# Tuning a helical minibinder against a phosphoribosyltransferase domain

The target is a phosphoribosyltransferase domain-containing protein from an unclassified Planctomycetota bacterium, and the sequence used may be just one domain of it.

Target sequence: MPNEIGETLITAEAIAERVCGLGATLSDVYAGRQPVIVAIMKGCVPFLADLVRAWPGPMHLEFVSAESYEGTQAGKMRLSLPTGFAHRVAGHHVLVVDDIYDTGATLNTVCDAIAALDPADLRTLVLLRKRLALPPVPSDAPLREPDWVGFDIEDRFVIGYGLDHNGLYRNLPYLAALRQG

The binder is a 74-residue miniprotein that meets the target with two helices.

Starting binder sequence: NEEIEEDEEQIEVLEEAIEILEDMIEDYKEEVEEEENEELKEMQKFRVEFLEDFLADLKEWLEETKERLEERKQ

A model of the two together, with the target as the first chain:
């Protein structure tokens, strides 16, 4: 038995129920449109796949990745975009999907880059929103809050449903806290 | 040097995403085959095919990244 898997925070059943509700809600929000869903790789992949199955309306899927720099540019993010991404986003209703929101740095970076590509509109969805004990150091840019949140959780290290610790536990069908000891 | 390390990290990200999605698609295909309601079964087939197209897009991005890495190592 792996001793790193701590308490279950959100069961597989609760996830399925919430994703089903989100699919119905977002299908209504985008009714009559063909939104472009932009997934931030890689932790949101199980959430995205289940959401697609729960969403009866038409959509396009796109993806990006965001990486933190180390060294002399500590704290900066690098975006990687597929070839032709700009054409597929321009003029479309865009929904950005990520797994975890904590400081908002990743979401802000991705949304700023997409906004520069002239989408018709831009909204955001995260599976988990962490409540940090202390706010991060303020930046010059306003923090972007997600438009939809799957679950609000305490500031815990979370594994499962695409979220990993050292490459492990992504395959758990539920969300759990990492056990420290 | 940093660009090589970034490409290597991106490859790992894409390979893991592809593996995750492949496993889920296999599970979804089993669920589709077990569905007795013909209209729902057809709708679920469309959703699986849609995810397979997305998987192909991820694989294309992976190949582009691998090609870029090889060019940078020369």
């Amino acid at each position: 038995m792996p001793n790193e898997i701590g308490e279950t925070l959100i069961t597989a059943e609760a996830i399925a129920e919430r994703v089903c509700g989100l699919g119905a809600t977002l299908s209504d929000v985008y009714a009559g449109r063909q939104p472009v869903i932009v997934a931030i790789m890689k932790g949101c992949v199980p959430f995205l796949a289940d959401l697609v199955r729960a969403w009866p309306g038409p959509m396009h899927l796109e993806f990006v990745s965001a990486e933190s720099y180390e060294g002399t540019q500590a704290g900066k993010m690098r975006l990687s975009l597929p070839t032709g991404f700009a054409h597929r986003v321009a003029g479309h209703h865009v929904l950005v999907v990520d797994d975890i929101y904590d400081t908002g740095a990743t979401l802000n970076t991705v949304c700023d880059a997409i906004a520069a590509l002239d989408p018709a509109d831009l909204r955001t969805l995260v599976l988990l929103r962490k409540r940090l004990a202390l706010p991060p150091v303020p930046s010059d840019a306003p923090l972007r809050e997600p438009d939809w949140v799957g679950f609000d959780i305490e500031d815990r290290f979370v594994i499962g449903y695409g979220l990993d610790h050292n490459g492990l536990y992504r395959n758990l069908p539920y969300l759990a806290a990492l056990r420290q000891g | 040097n940093e660009e090589i390390e970034e490409d290597e990290e991106q490859i790992e990200v894409l390979e893991e995403a592809i593996e995750i999605l492949e496993d889920m698609i296999e599970d979804y295909k089993e669920e589709v085959e077990e569905e007795e309601n013909e209209e729902l079964k057809e709708m679920q087939k469309f959703r699986v095919e849609f995810l397979e197209d997305f998987l192909a897009d991820l694989k294309e991005w992976l190949e582009e990244t691998k090609e870029r890495l090889e060019e940078r190592k020369q």

The site includes a target helix carrying V45, P46, L48, A49, D50, V52 and R53, and strands carrying L61, F63, S65, E67, R78 and S80. Nearby loops supply residues such as K42, P56, T83 and R170.

All structures and outcomes here are model predictions, not experimental measurements. Each trial makes one swap in the reference, meaning the best design so far, and is compared with it. Swaps always name binder residues.

## 1. Y28R

Predicted affinity falls sharply with Y28R. In the reference, this helix 1 tyrosine rests against target A49 and R53 and hydrogen bonds to D50, including its backbone. The arginine variant has no reliable docked structure. Arginine might seem a natural partner for D50, but it gives up the ring and brings positive charge near R53, either of which could hurt.

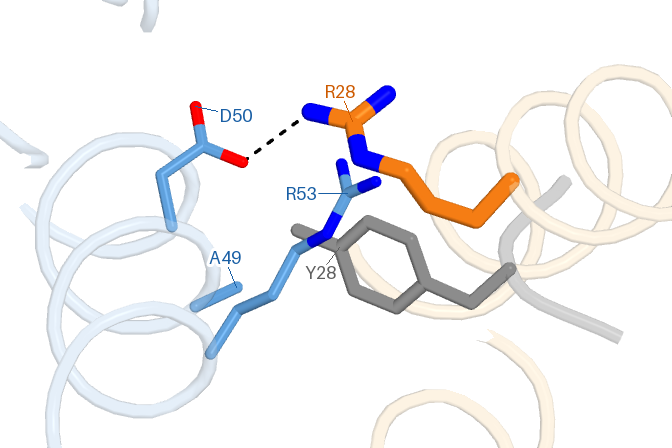
Y28R beside target A49, D50 and R53, with the old side chain in gray, the new one in orange and target residues in blue. Only one of the repeated predictions is pictured each time, with dashes for its possible hydrogen bonds; the text follows the consensus of the predictions, so the two can differ.

## 2. L58F

L58F ranks far lower. The leucine, on helix 2, lies against target F63, and with phenylalanine the complex cannot be placed with confidence. Both side chains are hydrophobic, so the likely problem is fitting a larger, rigid ring.

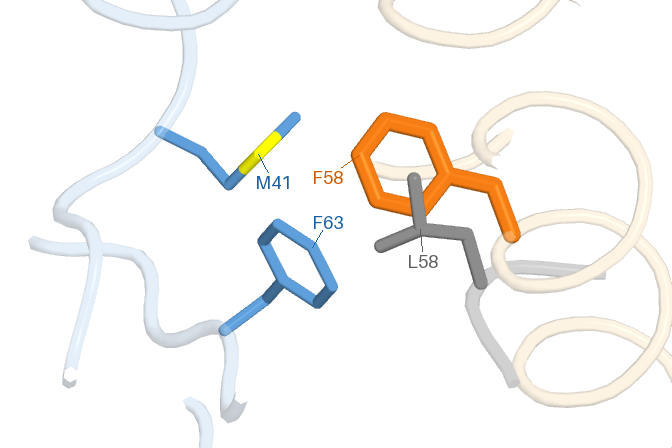
L58F with target M41 and F63.

## 3. E6Y

E6Y is computed to be strongly unfavorable. Early in helix 1, the glutamate lies along target R78 and forms a salt bridge with it. Tyrosine removes the charge and adds a bulky ring. Its binding mode is uncertain, so the contacts cannot tell us which change matters.

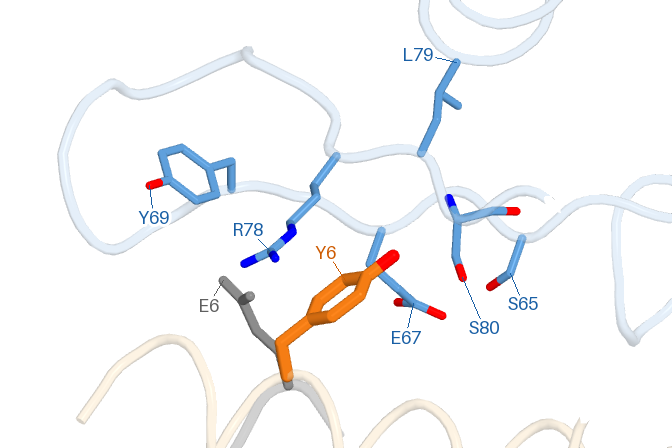
E6Y near target S65, E67, R78 and S80.

## 4. L51M

Predicted binding is much weaker with L51M. Leucine on helix 2 touches target A49 and V52, whereas methionine reaches only A49. Binder Y28 also loses its hydrogen bond to the D50 backbone, and binder Q44 loses its bond to R53. The branched leucine probably seats the binder in a way that supports these polar contacts.

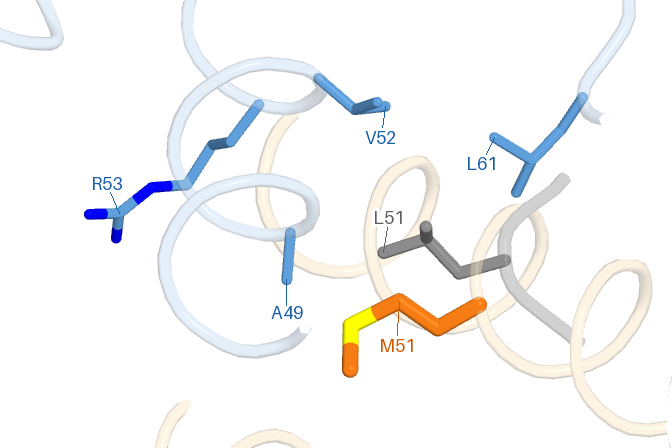
L51M with target A49, V52, R53 and L61.

## 5. F50I

F50I ranks higher and becomes the reference. The phenylalanine on helix 2 contacts target V52, M59 and L61; isoleucine keeps V52 and L61 but lets go of M59. A lost contact does not explain a gain, though a compact, branched side chain may simply fit this hydrophobic patch more comfortably.

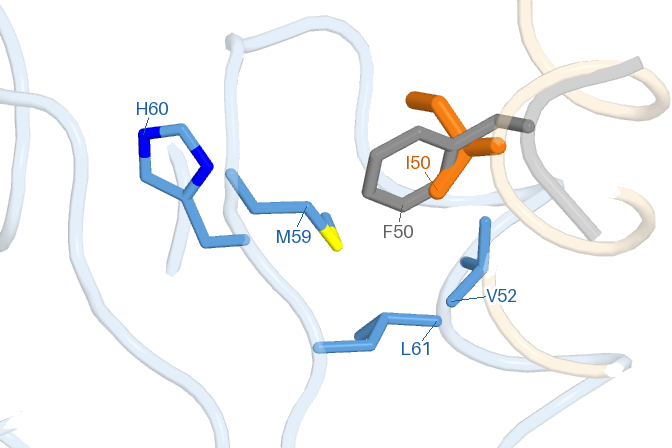
F50I facing target V52, M59, H60 and L61.

## 6. Y28D

Y28D is far inferior by the score, and no dependable pose emerges. Aspartate is too short to reproduce tyrosine's packing on target A49 and R53, and it brings negative charge toward D50. With both charges faring badly here, loss of the tyrosine itself looks like the common cause.

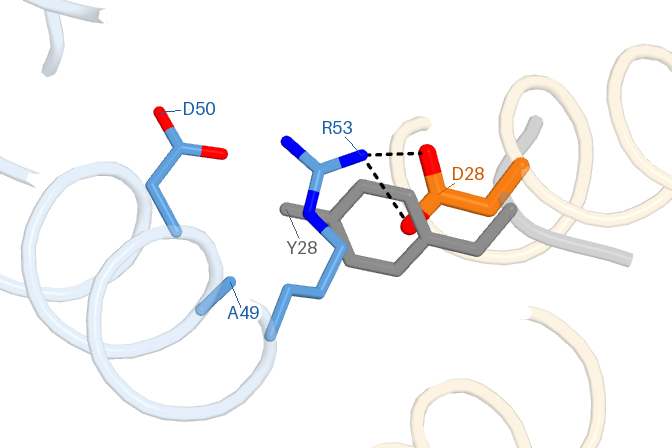
Y28D with target A49, D50 and R53.

## 7. F54L

With F54L, predicted affinity drops steeply. The helix 2 ring spans target L48, L61, E62 and F63, while leucine retains only L61 and F63. Binder W61 picks up target M41, but the hydrogen bonds from Y28 to the D50 backbone and from Q44 to R53 disappear. This spot seems to need the ring's full reach.

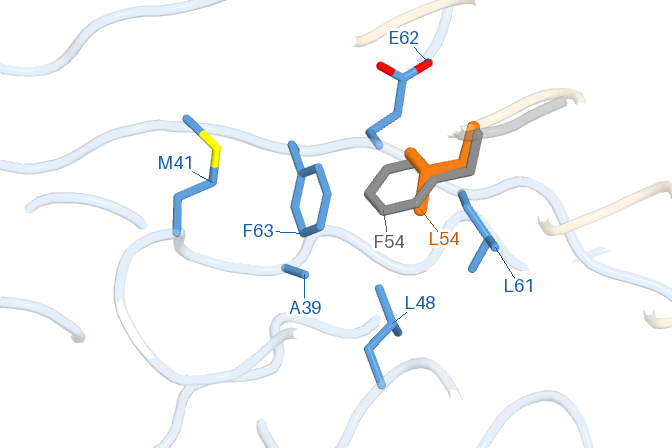
F54L among target M41, L48, L61, E62 and F63.

## 8. Q44E

Q44E ranks about level with the reference and is not kept. On helix 2, glutamine's hydrogen bond to target R53 becomes a salt bridge. Meanwhile binder W61 loses contact with target V64, and binder E64 loses its hydrogen bond to T83. These changes may cancel, or an exposed charge pair may offer little over a neutral hydrogen bond.

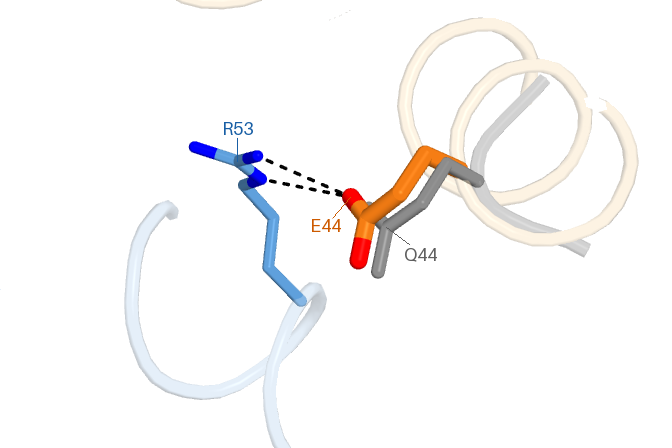
Q44E next to target R53.

## 9. E64H

E64H ranks much lower. Late in helix 2, the glutamate hydrogen bonds to target T83, whereas histidine finds no lasting partner. Binder D57 also comes away from target F63, although binder Q10 gains a hydrogen bond to S80. These modest shifts do not clearly account for so large a drop.

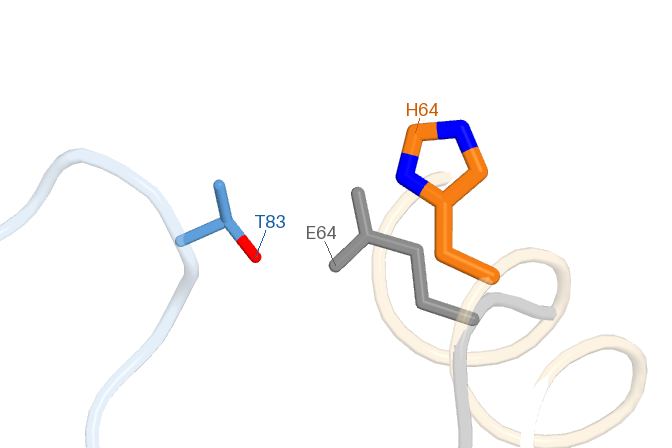
E64H next to target T83.

## 10. I20M

Predicted binding is stronger with I20M, which joins F50I in the reference. Isoleucine on helix 1 covers target V45 and P46. Methionine keeps both and extends to K42 and R170, so its longer, flexible chain plausibly helps by lying against their hydrocarbon stems. The bond from binder E64 to target T83 is lost, suggesting that it is dispensable.

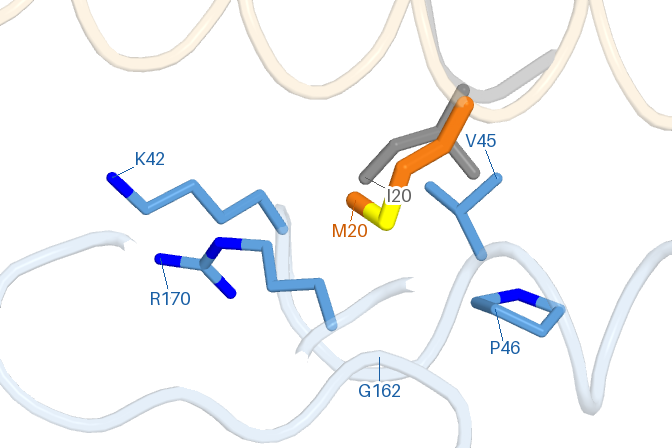
I20M with target K42, V45, P46, G162 and R170.

## 11. E16M

E16M is computed to be highly unfavorable. This helix 1 glutamate leans on target K42 and forms salt bridges with K42 and R170. The methionine variant cannot be docked convincingly. Position 16 probably serves to balance those positive charges, which a neutral side chain cannot do.

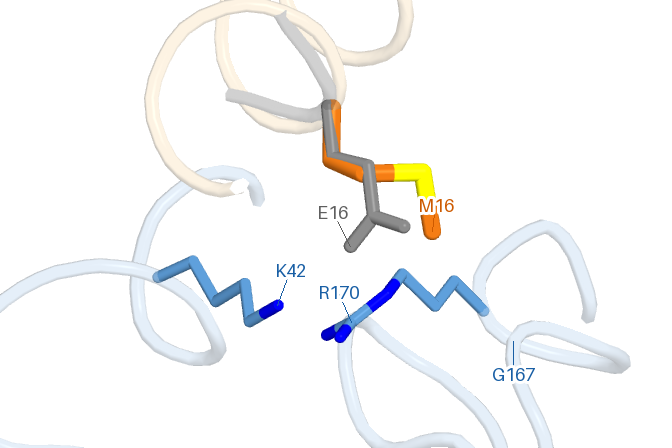
E16M with target K42, G167 and R170.

## 12. R47E

R47E sends predicted affinity down sharply and leaves the pose uncertain. In the reference, the helix 2 arginine lies across target V52, R53 and P56 and hydrogen bonds to the backbone of W55 and P56. Glutamate looks complementary to R53, but it is shorter and cannot donate hydrogen bonds to backbone carbonyls, which likely matters more.

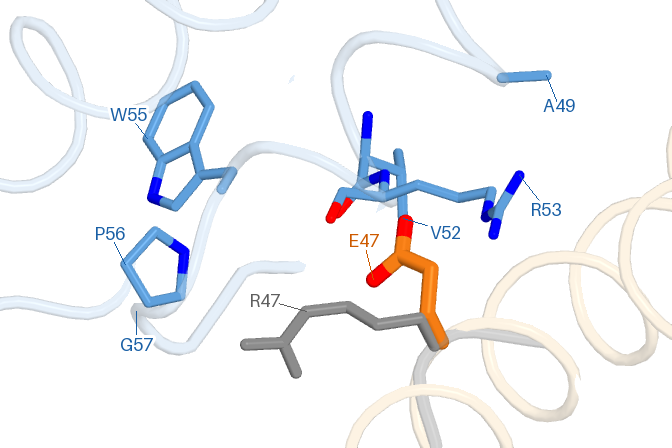
R47E, with the variant overlaid on the earlier design's pose, near target V52, R53, W55 and P56.

## 13. E31V

E31V ranks lower. The helix 1 glutamate forms a salt bridge with target R53, which valine only grazes. Losing the charge pair is the simplest explanation.

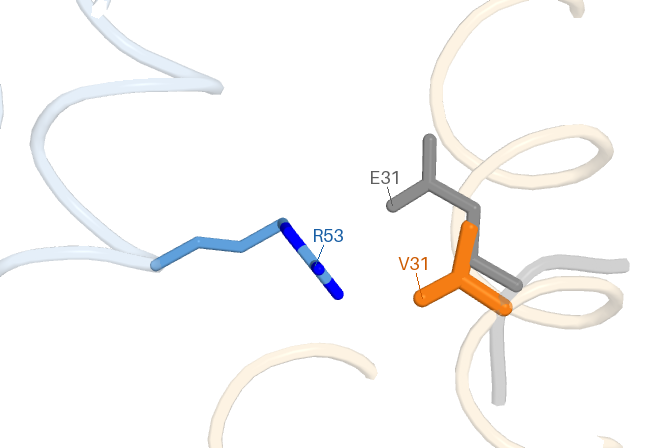
E31V beside target R53.

## 14. E31H

E31H is also inferior by the score. Histidine gives up the R53 salt bridge and makes no persistent target contact. Elsewhere, target M41 gains contact with binder F54 and loses it with L58. Since neither a nonpolar nor a polar replacement matches glutamate, the negative charge is probably what counts.

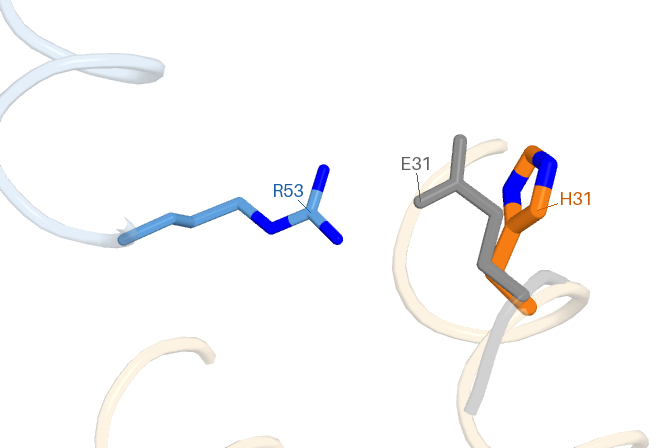
E31H beside target R53.

## 15. Y28M

Predicted binding is far weaker with Y28M. Methionine still touches target R53, but loses the A49 contact and the hydrogen bonds to D50. Taken with the arginine and aspartate results, this suggests that the site relies on tyrosine's combination of a flat ring and a hydroxyl.

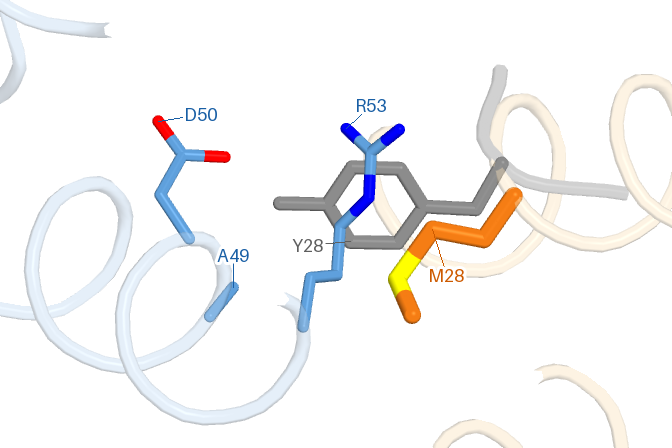
Y28M with target A49, D50 and R53.

## 16. L21Q

L21Q ranks far below the reference, with no trustworthy bound arrangement. The leucine on helix 1 sits against target V45. Glutamine puts a polar amide on that greasy surface, where it presumably sheds water without finding a hydrogen bonding partner.

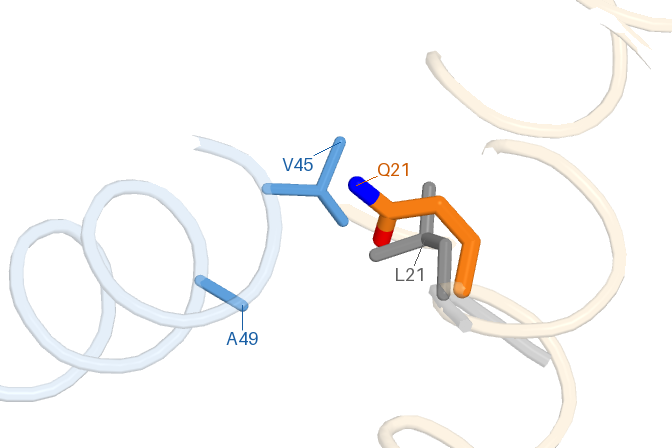
L21Q, with the variant overlaid on the earlier design's pose, near target V45 and A49.

## 17. E6H

E6H is computed to be favorable and is kept. In the current reference, the glutamate rests on target R78 without a salt bridge. Histidine preserves that packing and hydrogen bonds to E67, R78 and S80, while binder E3 gains a salt bridge to R78. These gains appear to outweigh the loss of binder D57's contact with target F63 and binder W61's with V64. A small ring that both donates and accepts hydrogen bonds may fit where the bulkier tyrosine does not, although tyrosine was tried in an earlier reference.

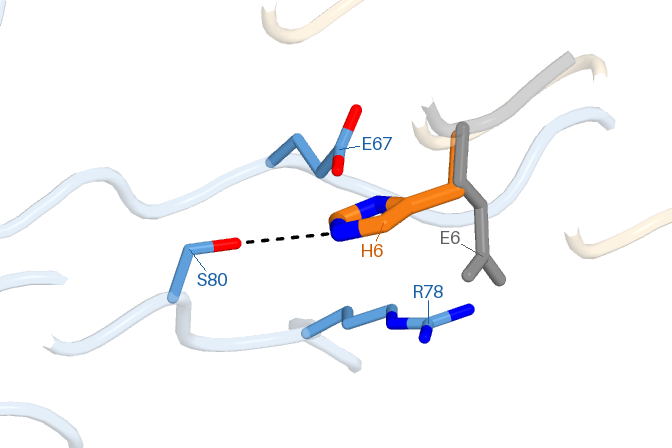
E6H with target E67, R78 and S80.

## The final design

The best design overall carries F50I, I20M and E6H. It ranks far higher than the start, and its interface is predicted with confidence.

Final binder sequence: NEEIEHDEEQIEVLEEAIEMLEDMIEDYKEEVEEEENEELKEMQKFRVEILEDFLADLKEWLEETKERLEERKQ

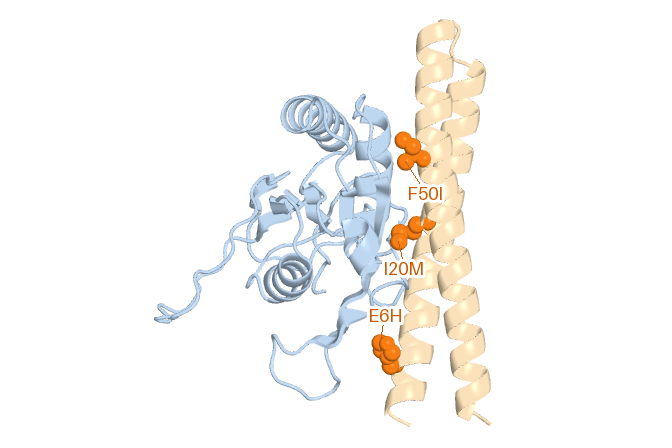
The whole final complex, with the target in pale blue, the binder in pale orange and side chains that differ from the start as orange spheres.

## What this target wants from a binder

The predictions favor a closely fitted hydrophobic center. On the binder, that means leucine at 21 against target V45, leucine at 51 against A49 and V52, phenylalanine at 54 across L48, L61 and F63, and leucine at 58 against F63. Isoleucine is preferred to phenylalanine at 50, and methionine to isoleucine at 20. Binder V13, M24 and W61 add packing but are untested.

Around that center, the predictions favor specific polar partners: tyrosine at 28 for target D50 and R53, arginine at 47 for the W55 and P56 backbone, glutamate at 16 for K42 and R170, and glutamate at 31 for R53. Histidine at 6 suits E67, R78 and S80, while position 44 accepts glutamine or glutamate.

The swaps to avoid, on these predictions, are those that replace Y28 or R47, remove the charge at 16 or 31, make 21 polar, shrink 54 or enlarge 58. Methionine at 51, tyrosine at 6 and histidine at 64 are also strongly disfavored.